The target is MALTEVQRAQVDKLLTAYCAKRVPPAVQPKVRLGYRIEGNAVILFEERPAFQPPHDWQELVIAKFTYVGTKREWQLYCQHRDLRWHSYQALPAASSFAKLLDEVDADPTGIFWG
The starting design is an antibody Fv with heavy chain (H:) and light chain (L:), each numbered sequentially as shown: VH: QVQLQETGGGLVQPGGSMKISCVTSGFKLKYKSLSWVRQSPGKGLEWVAEIEPEMFDYTTYYAPSVKGRFTVSRDDSQNMVYLQMNNLRAEDTGIYYCAQLWSNTRKFTYWGQGTTVTVSS VL: DIVLTQTPLTLPVSPGQRATISCRASQSLLKDNYLYLNWYQQKPGQPPKLLVHAASNLASGVPARFSGSGSGTDFTLTIHPVEPEDFATYYCQQVLSKSLTFGGGTKLEIK

The two are predicted to dock like this:
Amino acid sequence: MALTEVQRAQVDKLLTAYCAKRVPPAVQPKVRLGYRIEGNAVILFEERPAFQPPHDWQELVIAKFTYVGTKREWQLYCQHRDLRWHSYQALPAASSFAKLLDEVDADPTGIFWG
Amino acid sequence: QVQLQETGGGLVQPGGSMKISCVTSGFKLKYKSLSWVRQSPGKGLEWVAEIEPEMFDYTTYYAPSVKGRFTVSRDDSQNMVYLQMNNLRAEDTGIYYCAQLWSNTRKFTYWGQGTTVTVSS
Amino acid sequence: DIVLTQTPLTLPVSPGQRATISCRASQSLLKDNYLYLNWYQQKPGQPPKLLVHAASNLASGVPARFSGSGSGTDFTLTIHPVEPEDFATYYCQQVLSKSLTFGGGTKLEIK
């Protein structure tokens, strides 16, 4: 089930602000944050330039947020060293997207930002 | 500030056993994975083992060269990670570091100073 | 296991010159548009220090004279100009597989 227009607008607002806050414009030529929405999932990622011609940006996925309509909740996933998505056991779900984004930003476990 | 300090190294005979420790401070160990990395003149740096935090069910990983002989463990309340080394061989000789070698961002930022293990007859 | 082969084993250079260190992987380290290759510097009596992650991204505090490049299976660490404090051993590391591996090291020596 895809996100509603209201949910998408809220995600866009929060993540646009978060990405700009965490990586200010002055450093964006070297590193930037982005996100994409795929159905009911939102994937936050980091990008850095590749040196190999042609130069493209390298993408490292950081976190996945999935809305589960039947539970009316957002679920948070982290990528394990096996490069697969696993439930983030320290705070696996919340009713608001903002609460999970605050957890990713605070990163008490170090799994998202190291 | 983050600190990692290895203890417990020394001399051991082939076939013997040894347990080394990593004392941590400046961060909450209960949220972190730690790895053991060893170094010898003949082999350079070699990743040995890792243990994940409770949120990942304390999952452990081992290099093929030590699997079945080494056991990594942790005590989060004491800020300690351990490496139990059994059936030691001459090729296990080296400096053993504890380190954070990964995160979901793949940054490896903190290392201890190392403890020396010598396996000699 | 992914094998990393570094060349040369020893690299004599004079301060001010360019040093080029190669790392070749037994399989591609490119996955999902990301390069899982890091570089470390190690001076005698010290633990390794992270220099580069994602093949090309300098770690915090690393001087701009260091640069990383490459893709797939072939990677390079370049130091230009070489400074006296850069004489050390350099290791590449892959972080793609469950079993992490390092290259054999390249010792940068004063010529």
Structures and binding outcomes alike come from computation; nothing here was measured.

## Mutant 1: H:Glu50 and L:Leu100

Following replacement of H: glutamate 50 to valine and L: leucine 100 to valine, predicted binding to the target was greatly reduced, so the starting design remained the parent. In the parent, H:Glu50, in the second heavy-chain loop (CDR-H2), packed against target Arg81 and formed a salt bridge with it. L:Leu100, in CDR-L3, only came near the same arginine. The mutant's own pose was too uncertain to read contacts from. A likely reason for the loss is that valine has no charge with which to pair Arg81, though the two replacements were not separated.

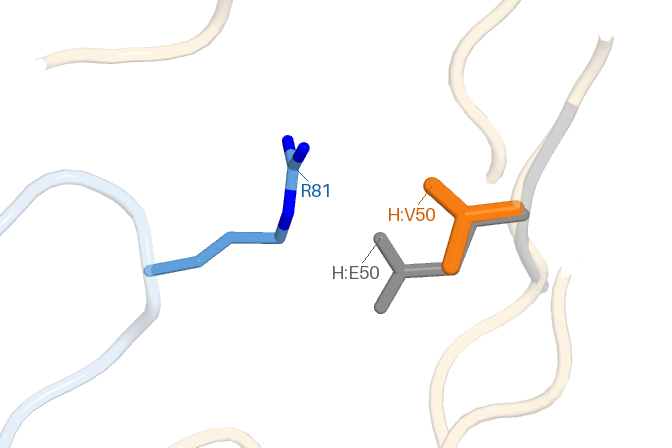
H: glutamate 50 to valine near target Arg81, with the old side chain gray, the new one orange and the target blue; the variant is laid onto the earlier design's pose. The close-ups each come from a single predicted structure, whose polar contacts are dashed; some don't hold up in repeat predictions, and the text doesn't count them.

## Mutant 2: H:Tyr31 and H:Phe56

Once H: tyrosine 31 to valine and H: phenylalanine 56 to tryptophan were introduced, the modelled interaction between binder and target weakened, and the parent was kept. In CDR-H1, H:Tyr31 had rested on target Thr109, and valine still did. In CDR-H2, H:Phe56 had lain against His80, His86 and Ile111; tryptophan kept all three and added Cys78. Elsewhere, H:Met55 lost its contact with target Gln89, while L:Ser69 gained one with Gln52. These contacts do not explain the result: the larger aromatic ring touched more of the target without any predicted benefit.

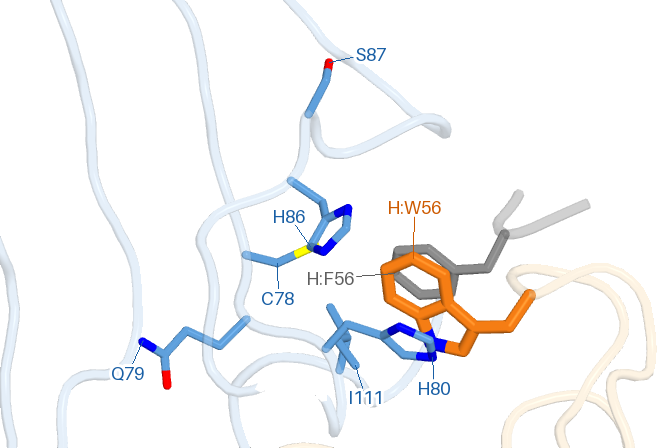
H: phenylalanine 56 to tryptophan, with target Cys78, Gln79, His80, His86, Ser87 and Ile111.

## Mutant 3: H:Ser103 and H:Asn104

The predicted interaction made by the H: serine 103 to arginine, H: asparagine 104 to tyrosine variant lost a great deal of strength against the parent, which stayed in place. Both residues sit in CDR-H3. H:Asn104 had used its side chain to hydrogen bond to the backbone of target Ile111 and Phe112, while H:Ser103 lay close to Ile111 with little contact. No reliable contacts could be read for either new residue. Two much larger side chains may have been hard to fit here, and the pair gives no way to divide the blame.

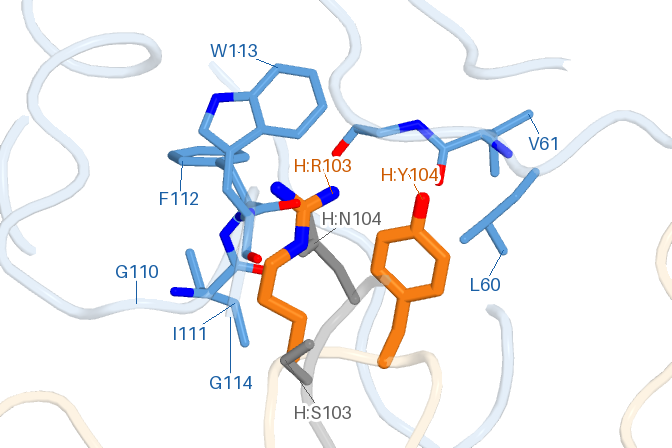
H: serine 103 to arginine and H: asparagine 104 to tyrosine, laid onto the earlier design's pose, with target Leu60, Val61, Ile62 and Gly110 to Gly114.

## Mutant 4: H:Phe56 and L:Asn33

Against the target, the H: phenylalanine 56 to leucine, L: asparagine 33 to glycine variant was predicted to perform far worse than the parent, which was retained. H:Phe56 had covered target His80, His86 and Ile111. On the other side of the interface, in CDR-L1, L:Asn33 had hydrogen bonded through its side chain to the backbone of Trp57, and backbone to backbone with Glu59. The model gave no trustworthy placement for the new residues. Glycine has no side chain to replace the asparagine's hydrogen bond, which may have contributed; leucine also gives up the aromatic ring.

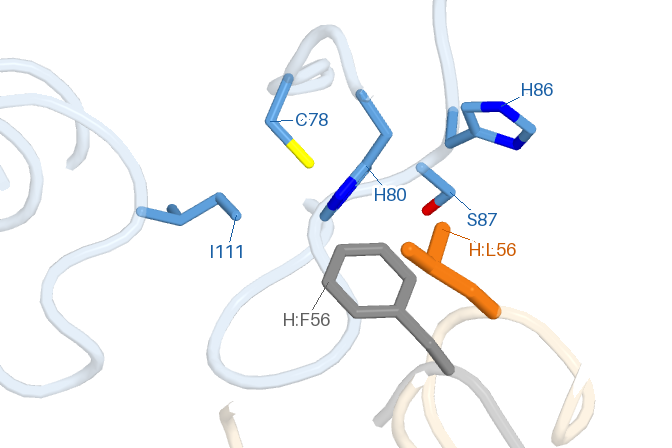
H: phenylalanine 56 to leucine, with target Cys78, His80, His86, Ser87 and Ile111.

## Mutant 5: H:Trp102, H:Ser103 and L:Asp32

Status of H: tryptophan 102 to isoleucine, H: serine 103 to leucine and L: aspartate 32 to glutamine: predicted affinity improved over the starting design, and this mutant became the parent. In CDR-H3, H:Trp102 had made no lasting contact, whereas isoleucine lay against target Gly114. H:Ser103 had been only a near neighbour of Ile111; leucine packed against it. In CDR-L1, L:Asp32 had sat near Glu59, and glutamine came near Glu59, Gln79 and Leu83. A greasy leucine plausibly suits Ile111 better than a polar serine, but the three replacements share the credit.

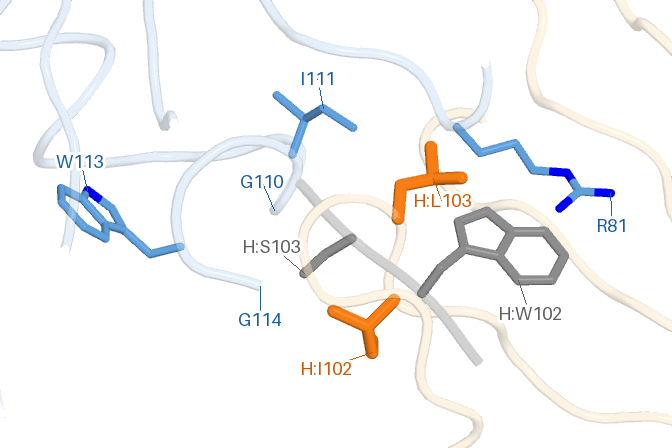
H: tryptophan 102 to isoleucine and H: serine 103 to leucine, with target Arg81, Gly110, Ile111, Trp113 and Gly114.

## Mutant 6: H:Phe56, L:Asn33 and L:Ser56

As for H: phenylalanine 56 to leucine, L: asparagine 33 to arginine and L: serine 56 to glutamate, the binder was expected to bind about as well as before, and the parent was unchanged. Leucine 56 kept only His80 of the four target residues that phenylalanine had covered, losing Cys78, His86 and Ile111. L:Arg33 preserved both of asparagine's hydrogen bonds and added a salt bridge with target Glu59. In CDR-L2, L:Glu56 reached Ala50. H:Ile102 lost Gly114, and L:Ser69 lost Phe51. The new charge pair may have offset the lost packing.

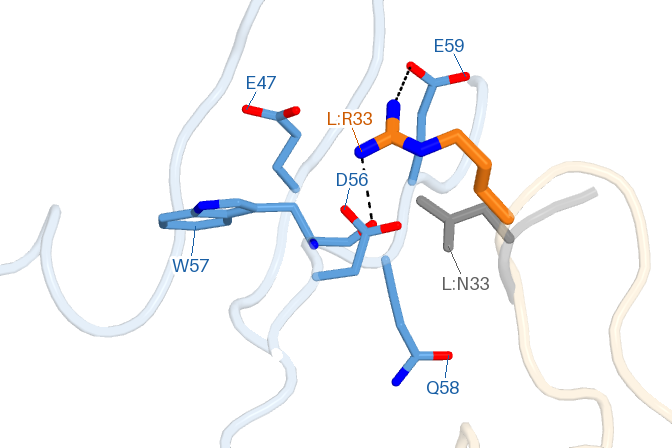
L: asparagine 33 to arginine, with target Glu47, Asp56, Trp57, Gln58 and Glu59.

## Mutant 7: H:Asn104 and H:Phe108

Following replacement of H: asparagine 104 to lysine and H: phenylalanine 108 to leucine, predicted binding to the target was enhanced, and this mutant became the parent. H:Asn104 had hydrogen bonded to the backbone of target Phe112. Lysine's side chain bonded instead to the backbone of Val61 and packed along Ile111, Phe112, Trp113 and Gly114, while its own backbone paired with that of Gly110. H:108, also in CDR-H3, touched nothing on the target before or after. The binder shifted as a whole: H:Tyr31 gained Pro108 and L:Leu30 gained Phe51, while H:Glu50 and H:Glu52 lost some packing. Lysine's longer side chain probably helped it reach more of the target.

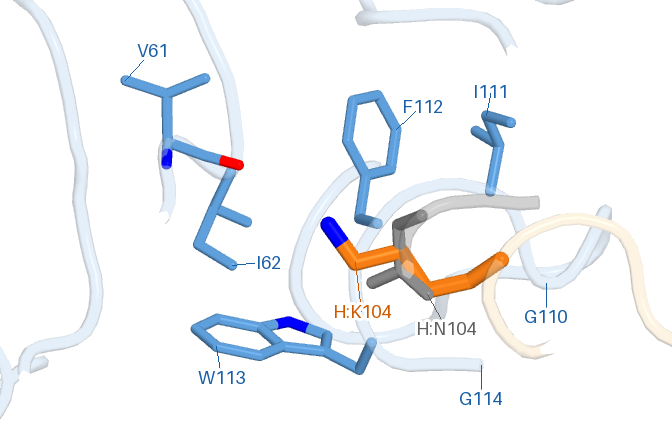
H: asparagine 104 to lysine, with target Val61, Ile62, Gly110, Ile111, Phe112, Trp113 and Gly114.

## Mutant 8: L:Leu35 and L:Asn57

Once L: leucine 35 to asparagine and L: asparagine 57 to arginine were introduced, the modelled interaction strengthened, and this mutant became the parent. In CDR-L1, L:Leu35 had packed against target Phe51; asparagine merely came near it. In CDR-L2, L:Asn57 had no lasting contact, and arginine ended up close to target Arg48, a residue of the same charge. L:Ser71, in the framework, picked up contact with Phe51. The contacts do not explain the gain, since one replacement gave up packing and the other placed two positive charges near each other.

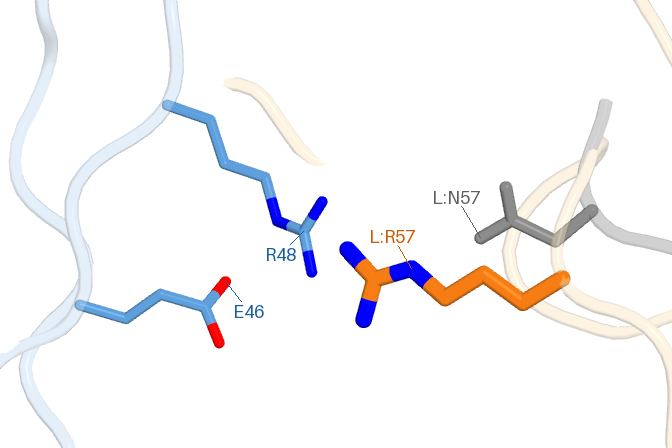
L: asparagine 57 to arginine, with target Glu46 and Arg48.

## Mutant 9: H:Ile102 and H:Thr109

The predicted interaction made by the H: isoleucine 102 to glycine, H: threonine 109 to glutamate variant lost strength against the parent, which was kept. H:Ile102 had packed against target Gly110 and Gly114; glycine made no lasting contact. H:109, in CDR-H3, was clear of the target in both versions. H:Met55 also lost target Thr109 and Ile111, despite new hydrogen bonds from H:Lys32 and H:Thr105 to the target backbone. The missing isoleucine side chain is a plausible cause, though not an isolated one.

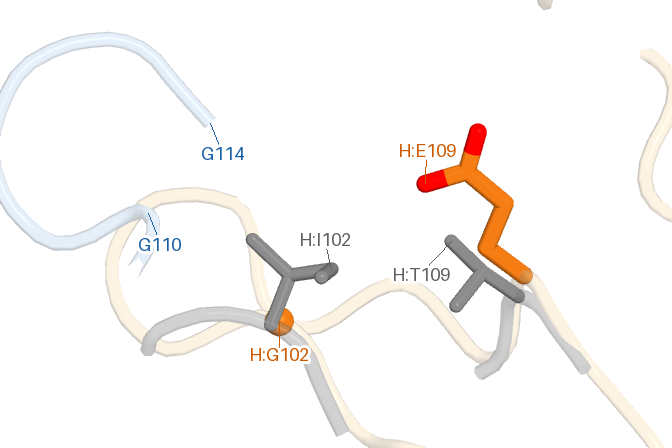
H: isoleucine 102 to glycine and H: threonine 109 to glutamate, with target Gly110 and Gly114.

## Mutant 10: H:Leu34, H:Leu101 and H:Thr109

Against the target, the H: leucine 34 to methionine, H: leucine 101 to threonine, H: threonine 109 to glutamate variant was predicted to perform on par with the parent, which was not replaced. None of the three positions, one in CDR-H1 and two in CDR-H3, touched the target before or after. The one change in contacts was at H:Lys104, whose side chain hydrogen bonded to the backbone of target Phe112 instead of Val61. Distance from the target probably explains why so little changed.

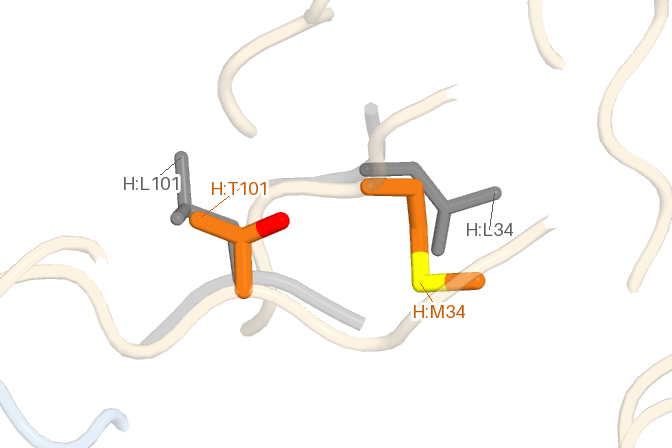
H: leucine 34 to methionine and H: leucine 101 to threonine, with no target residue close enough to be drawn.

## Mutant 11: H:Leu34 and L:Ser99

Status of H: leucine 34 to methionine and L: serine 99 to proline: predicted affinity diminished versus the parent, which was retained. Neither position, in CDR-H1 and CDR-L3, met the target directly. The losses appeared elsewhere: H:Glu50 lost its salt bridge with target Arg81, H:Glu52 its hydrogen bond to His80, and H:Phe56 its packing on His86. Methionine 34 had been tolerated in the previous mutant, so proline, which stiffens a backbone, is the likelier culprit, but this was not shown directly.

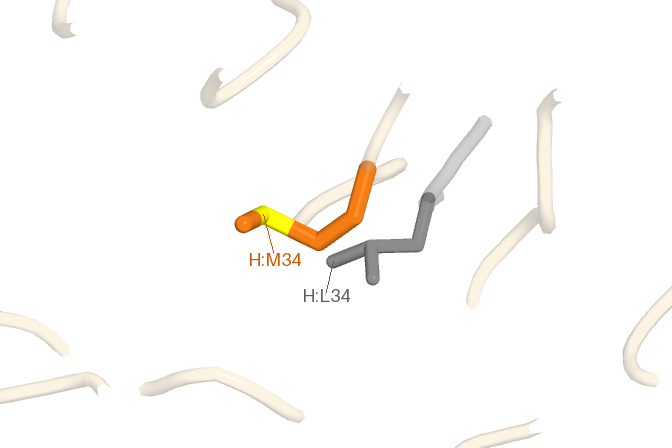
H: leucine 34 to methionine, with no target residue close enough to be drawn.

## Mutant 12: H:Leu103 and H:Thr105

As for H: leucine 103 to valine and H: threonine 105 to isoleucine, the binder was predicted to bind much worse, and the parent stayed. H:Leu103 had packed against target Thr109 and Ile111; the shorter valine kept only Ile111. H:Thr105, also in CDR-H3, had packed against Gly114, and isoleucine lost that contact. Nearby, H:Lys104 lost its backbone pairing with Gly110, and H:Met55 and H:Phe56 each lost a contact. Valine's smaller size may account for part of this.

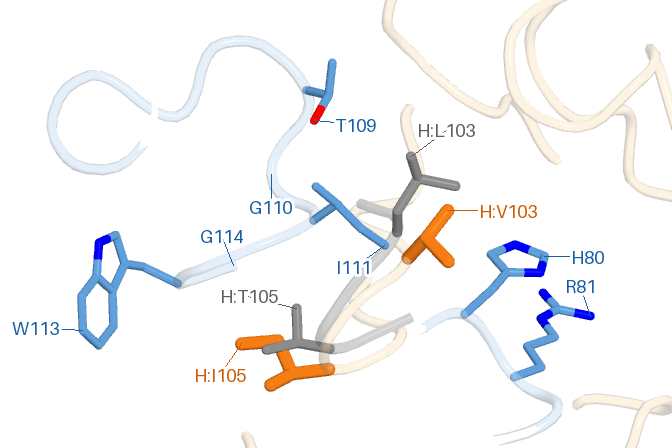
H: leucine 103 to valine and H: threonine 105 to isoleucine, with target His80, Arg81, Thr109, Gly110, Ile111, Trp113 and Gly114.

## Mutant 13: H:Lys32 and L:Asn33

Following replacement of H: lysine 32 to serine and L: asparagine 33 to glycine, predicted binding to the target was reduced, and the parent was kept. In CDR-H1, H:Lys32 had hydrogen bonded through its side chain to the backbone of target Pro108; serine made no lasting contact. L:Asn33 had bonded to the backbone of Arg48, Pro49 and Phe51 and packed on Phe51 and Gln58, whereas glycine only came near Gln58. Both new residues are smaller, which probably cost the side-chain hydrogen bonds.

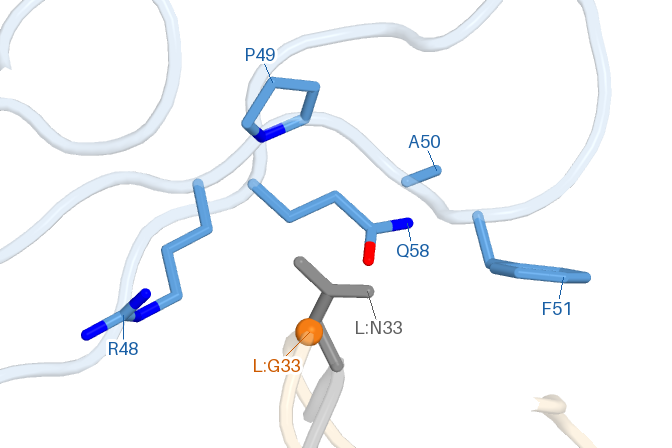
L: asparagine 33 to glycine, with target Arg48, Pro49, Ala50, Phe51 and Gln58.

## Mutant 14: H:Leu34, H:Ile102 and L:Ser99

Once H: leucine 34 to methionine, H: isoleucine 102 to glycine and L: serine 99 to proline were introduced, the modelled interaction weakened greatly, leaving the parent in place. Glycine 102 again lost target Gly110 and Gly114. H:Glu50 lost its salt bridge with Arg81, and H:Glu52 its hydrogen bond to His80. Mutant 11 carried the same methionine and proline without the glycine and was predicted to lose less. The extra loss can therefore be assigned to glycine 102, at least in that company, probably because it has no side chain to pack.

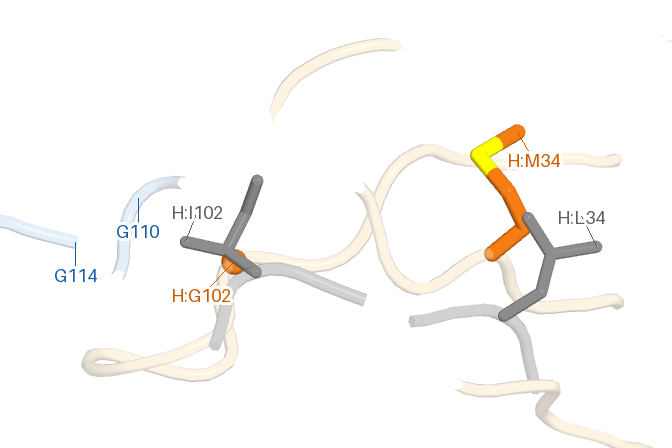
H: isoleucine 102 to glycine and H: leucine 34 to methionine, with target Gly110 and Gly114.

## Mutant 15: H:Glu52, L:Lys31 and L:Arg57

The predicted interaction made by the H: glutamate 52 to threonine, L: lysine 31 to aspartate, L: arginine 57 to tyrosine variant lost much of its strength against the parent, which remained. In CDR-H2, H:Glu52 had hydrogen bonded to target His80 and formed a salt bridge with Arg81. L:Lys31 had been near Leu83, and L:Arg57 near Arg48. The mutant's pose was too unsure to compare contacts. Threonine carries no charge to pair with Arg81, a likely part of the loss, but the three effects cannot be separated.

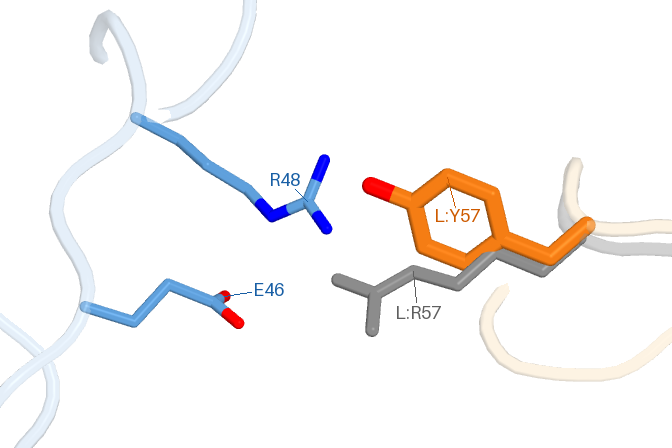
L: arginine 57 to tyrosine, laid onto the earlier design's pose, with target Glu46 and Arg48.

## Mutant 16: H:Lys32, H:Lys104 and L:Tyr34

Against the target, the H: lysine 32 to tyrosine, H: lysine 104 to leucine, L: tyrosine 34 to leucine variant was predicted to perform far worse than the parent, which was kept. Tyrosine 32 held the hydrogen bond to the backbone of target Pro108 and added contact with Thr109. Leucine 104 lost the bonds to Val61 and Gly110 and all its firm packing. L:Tyr34, in CDR-L1, had only been near Leu60, and leucine made no lasting contact. Leucine's side chain cannot hydrogen bond, which may explain part of the loss.

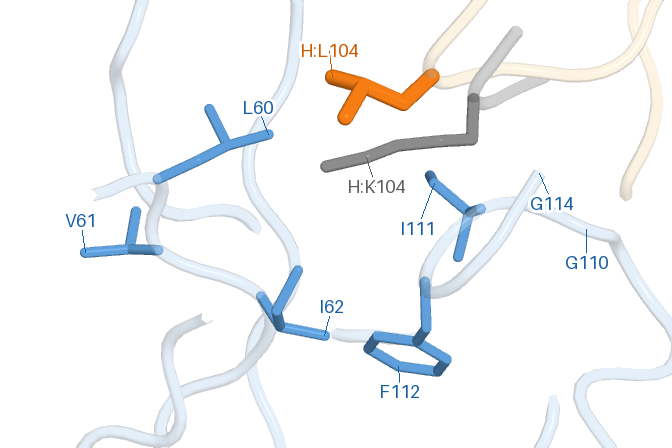
H: lysine 104 to leucine, with target Leu60, Val61, Ile62, Gly110, Ile111, Phe112 and Gly114.

## Mutant 17: H:Leu103, L:Asn33 and L:Leu100

Status of H: leucine 103 to serine, L: asparagine 33 to serine and L: leucine 100 to isoleucine: predicted affinity diminished sharply versus the parent, which was retained. Serine 103 came near target His80, Arg81 and Ile111 but lost leucine's packing on Thr109 and Ile111. Serine 33 kept Gln58 but lost Phe51 and the hydrogen bonds to the target backbone. L:Leu100 had only been near Arg81, and isoleucine made no lasting contact. Serine is small and polar, a poor substitute for leucine's packing, though the contributions remain mixed.

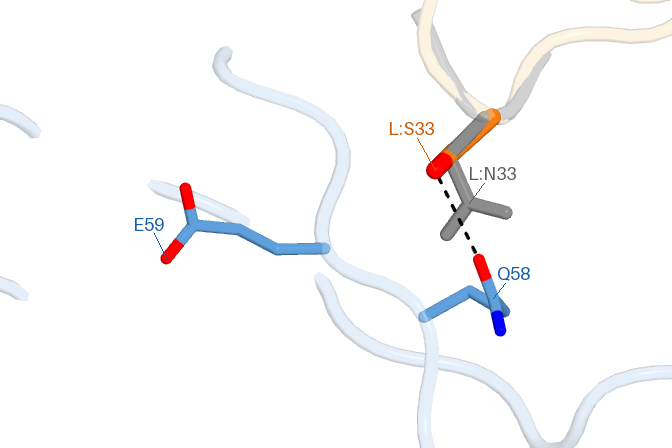
L: asparagine 33 to serine, with target Gln58 and Glu59 and the old binder laid onto the new pose.

## Final design

Mutant 8 was the overall best, predicted to bind far better than the starting design: VH: QVQLQETGGGLVQPGGSMKISCVTSGFKLKYKSLSWVRQSPGKGLEWVAEIEPEMFDYTTYYAPSVKGRFTVSRDDSQNMVYLQMNNLRAEDTGIYYCAQLILKTRKLTYWGQGTTVTVSS VL: DIVLTQTPLTLPVSPGQRATISCRASQSLLKQNYNYLNWYQQKPGQPPKLLVHAASRLASGVPARFSGSGSGTDFTLTIHPVEPEDFATYYCQQVLSKSLTFGGGTKLEIK

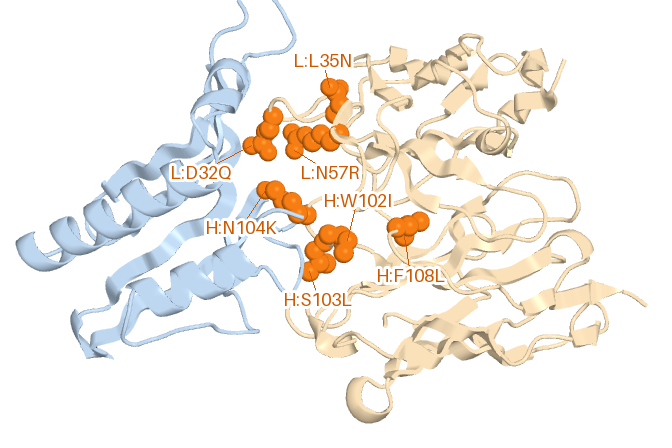
The whole final complex, with the target pale blue, the binder pale orange and the side chains that differ from the start shown as orange spheres.

## What this target wants from a binder

The predictions favor a heavy chain that combines acids with greasy packing. Target Arg81 and His80 call for acidic side chains at H:50 and H:52; uncharged replacements there appeared only in much weaker mutants, always alongside other changes. H:Phe56 covers His80, His86 and Ile111. Tryptophan was no improvement, and leucine was tolerated only in company that may have compensated.

In CDR-H3, the stretch from Gly110 to Gly114 favors isoleucine at H:102, leucine at H:103 and lysine at H:104. Glycine at 102 has the clearest case against it. At 103, arginine, valine and serine all appeared in much weaker mutants, as did tyrosine and leucine at 104, though never alone.

On the light chain, L:33 favors a side chain that can hydrogen bond to the target backbone near Phe51. Asparagine does this, arginine was tolerated in an earlier parent, and glycine and serine are best avoided. Arginine at L:57 came with a gain that its contacts do not explain. Proline at L:99 is a suspected risk, even though that position does not touch the target.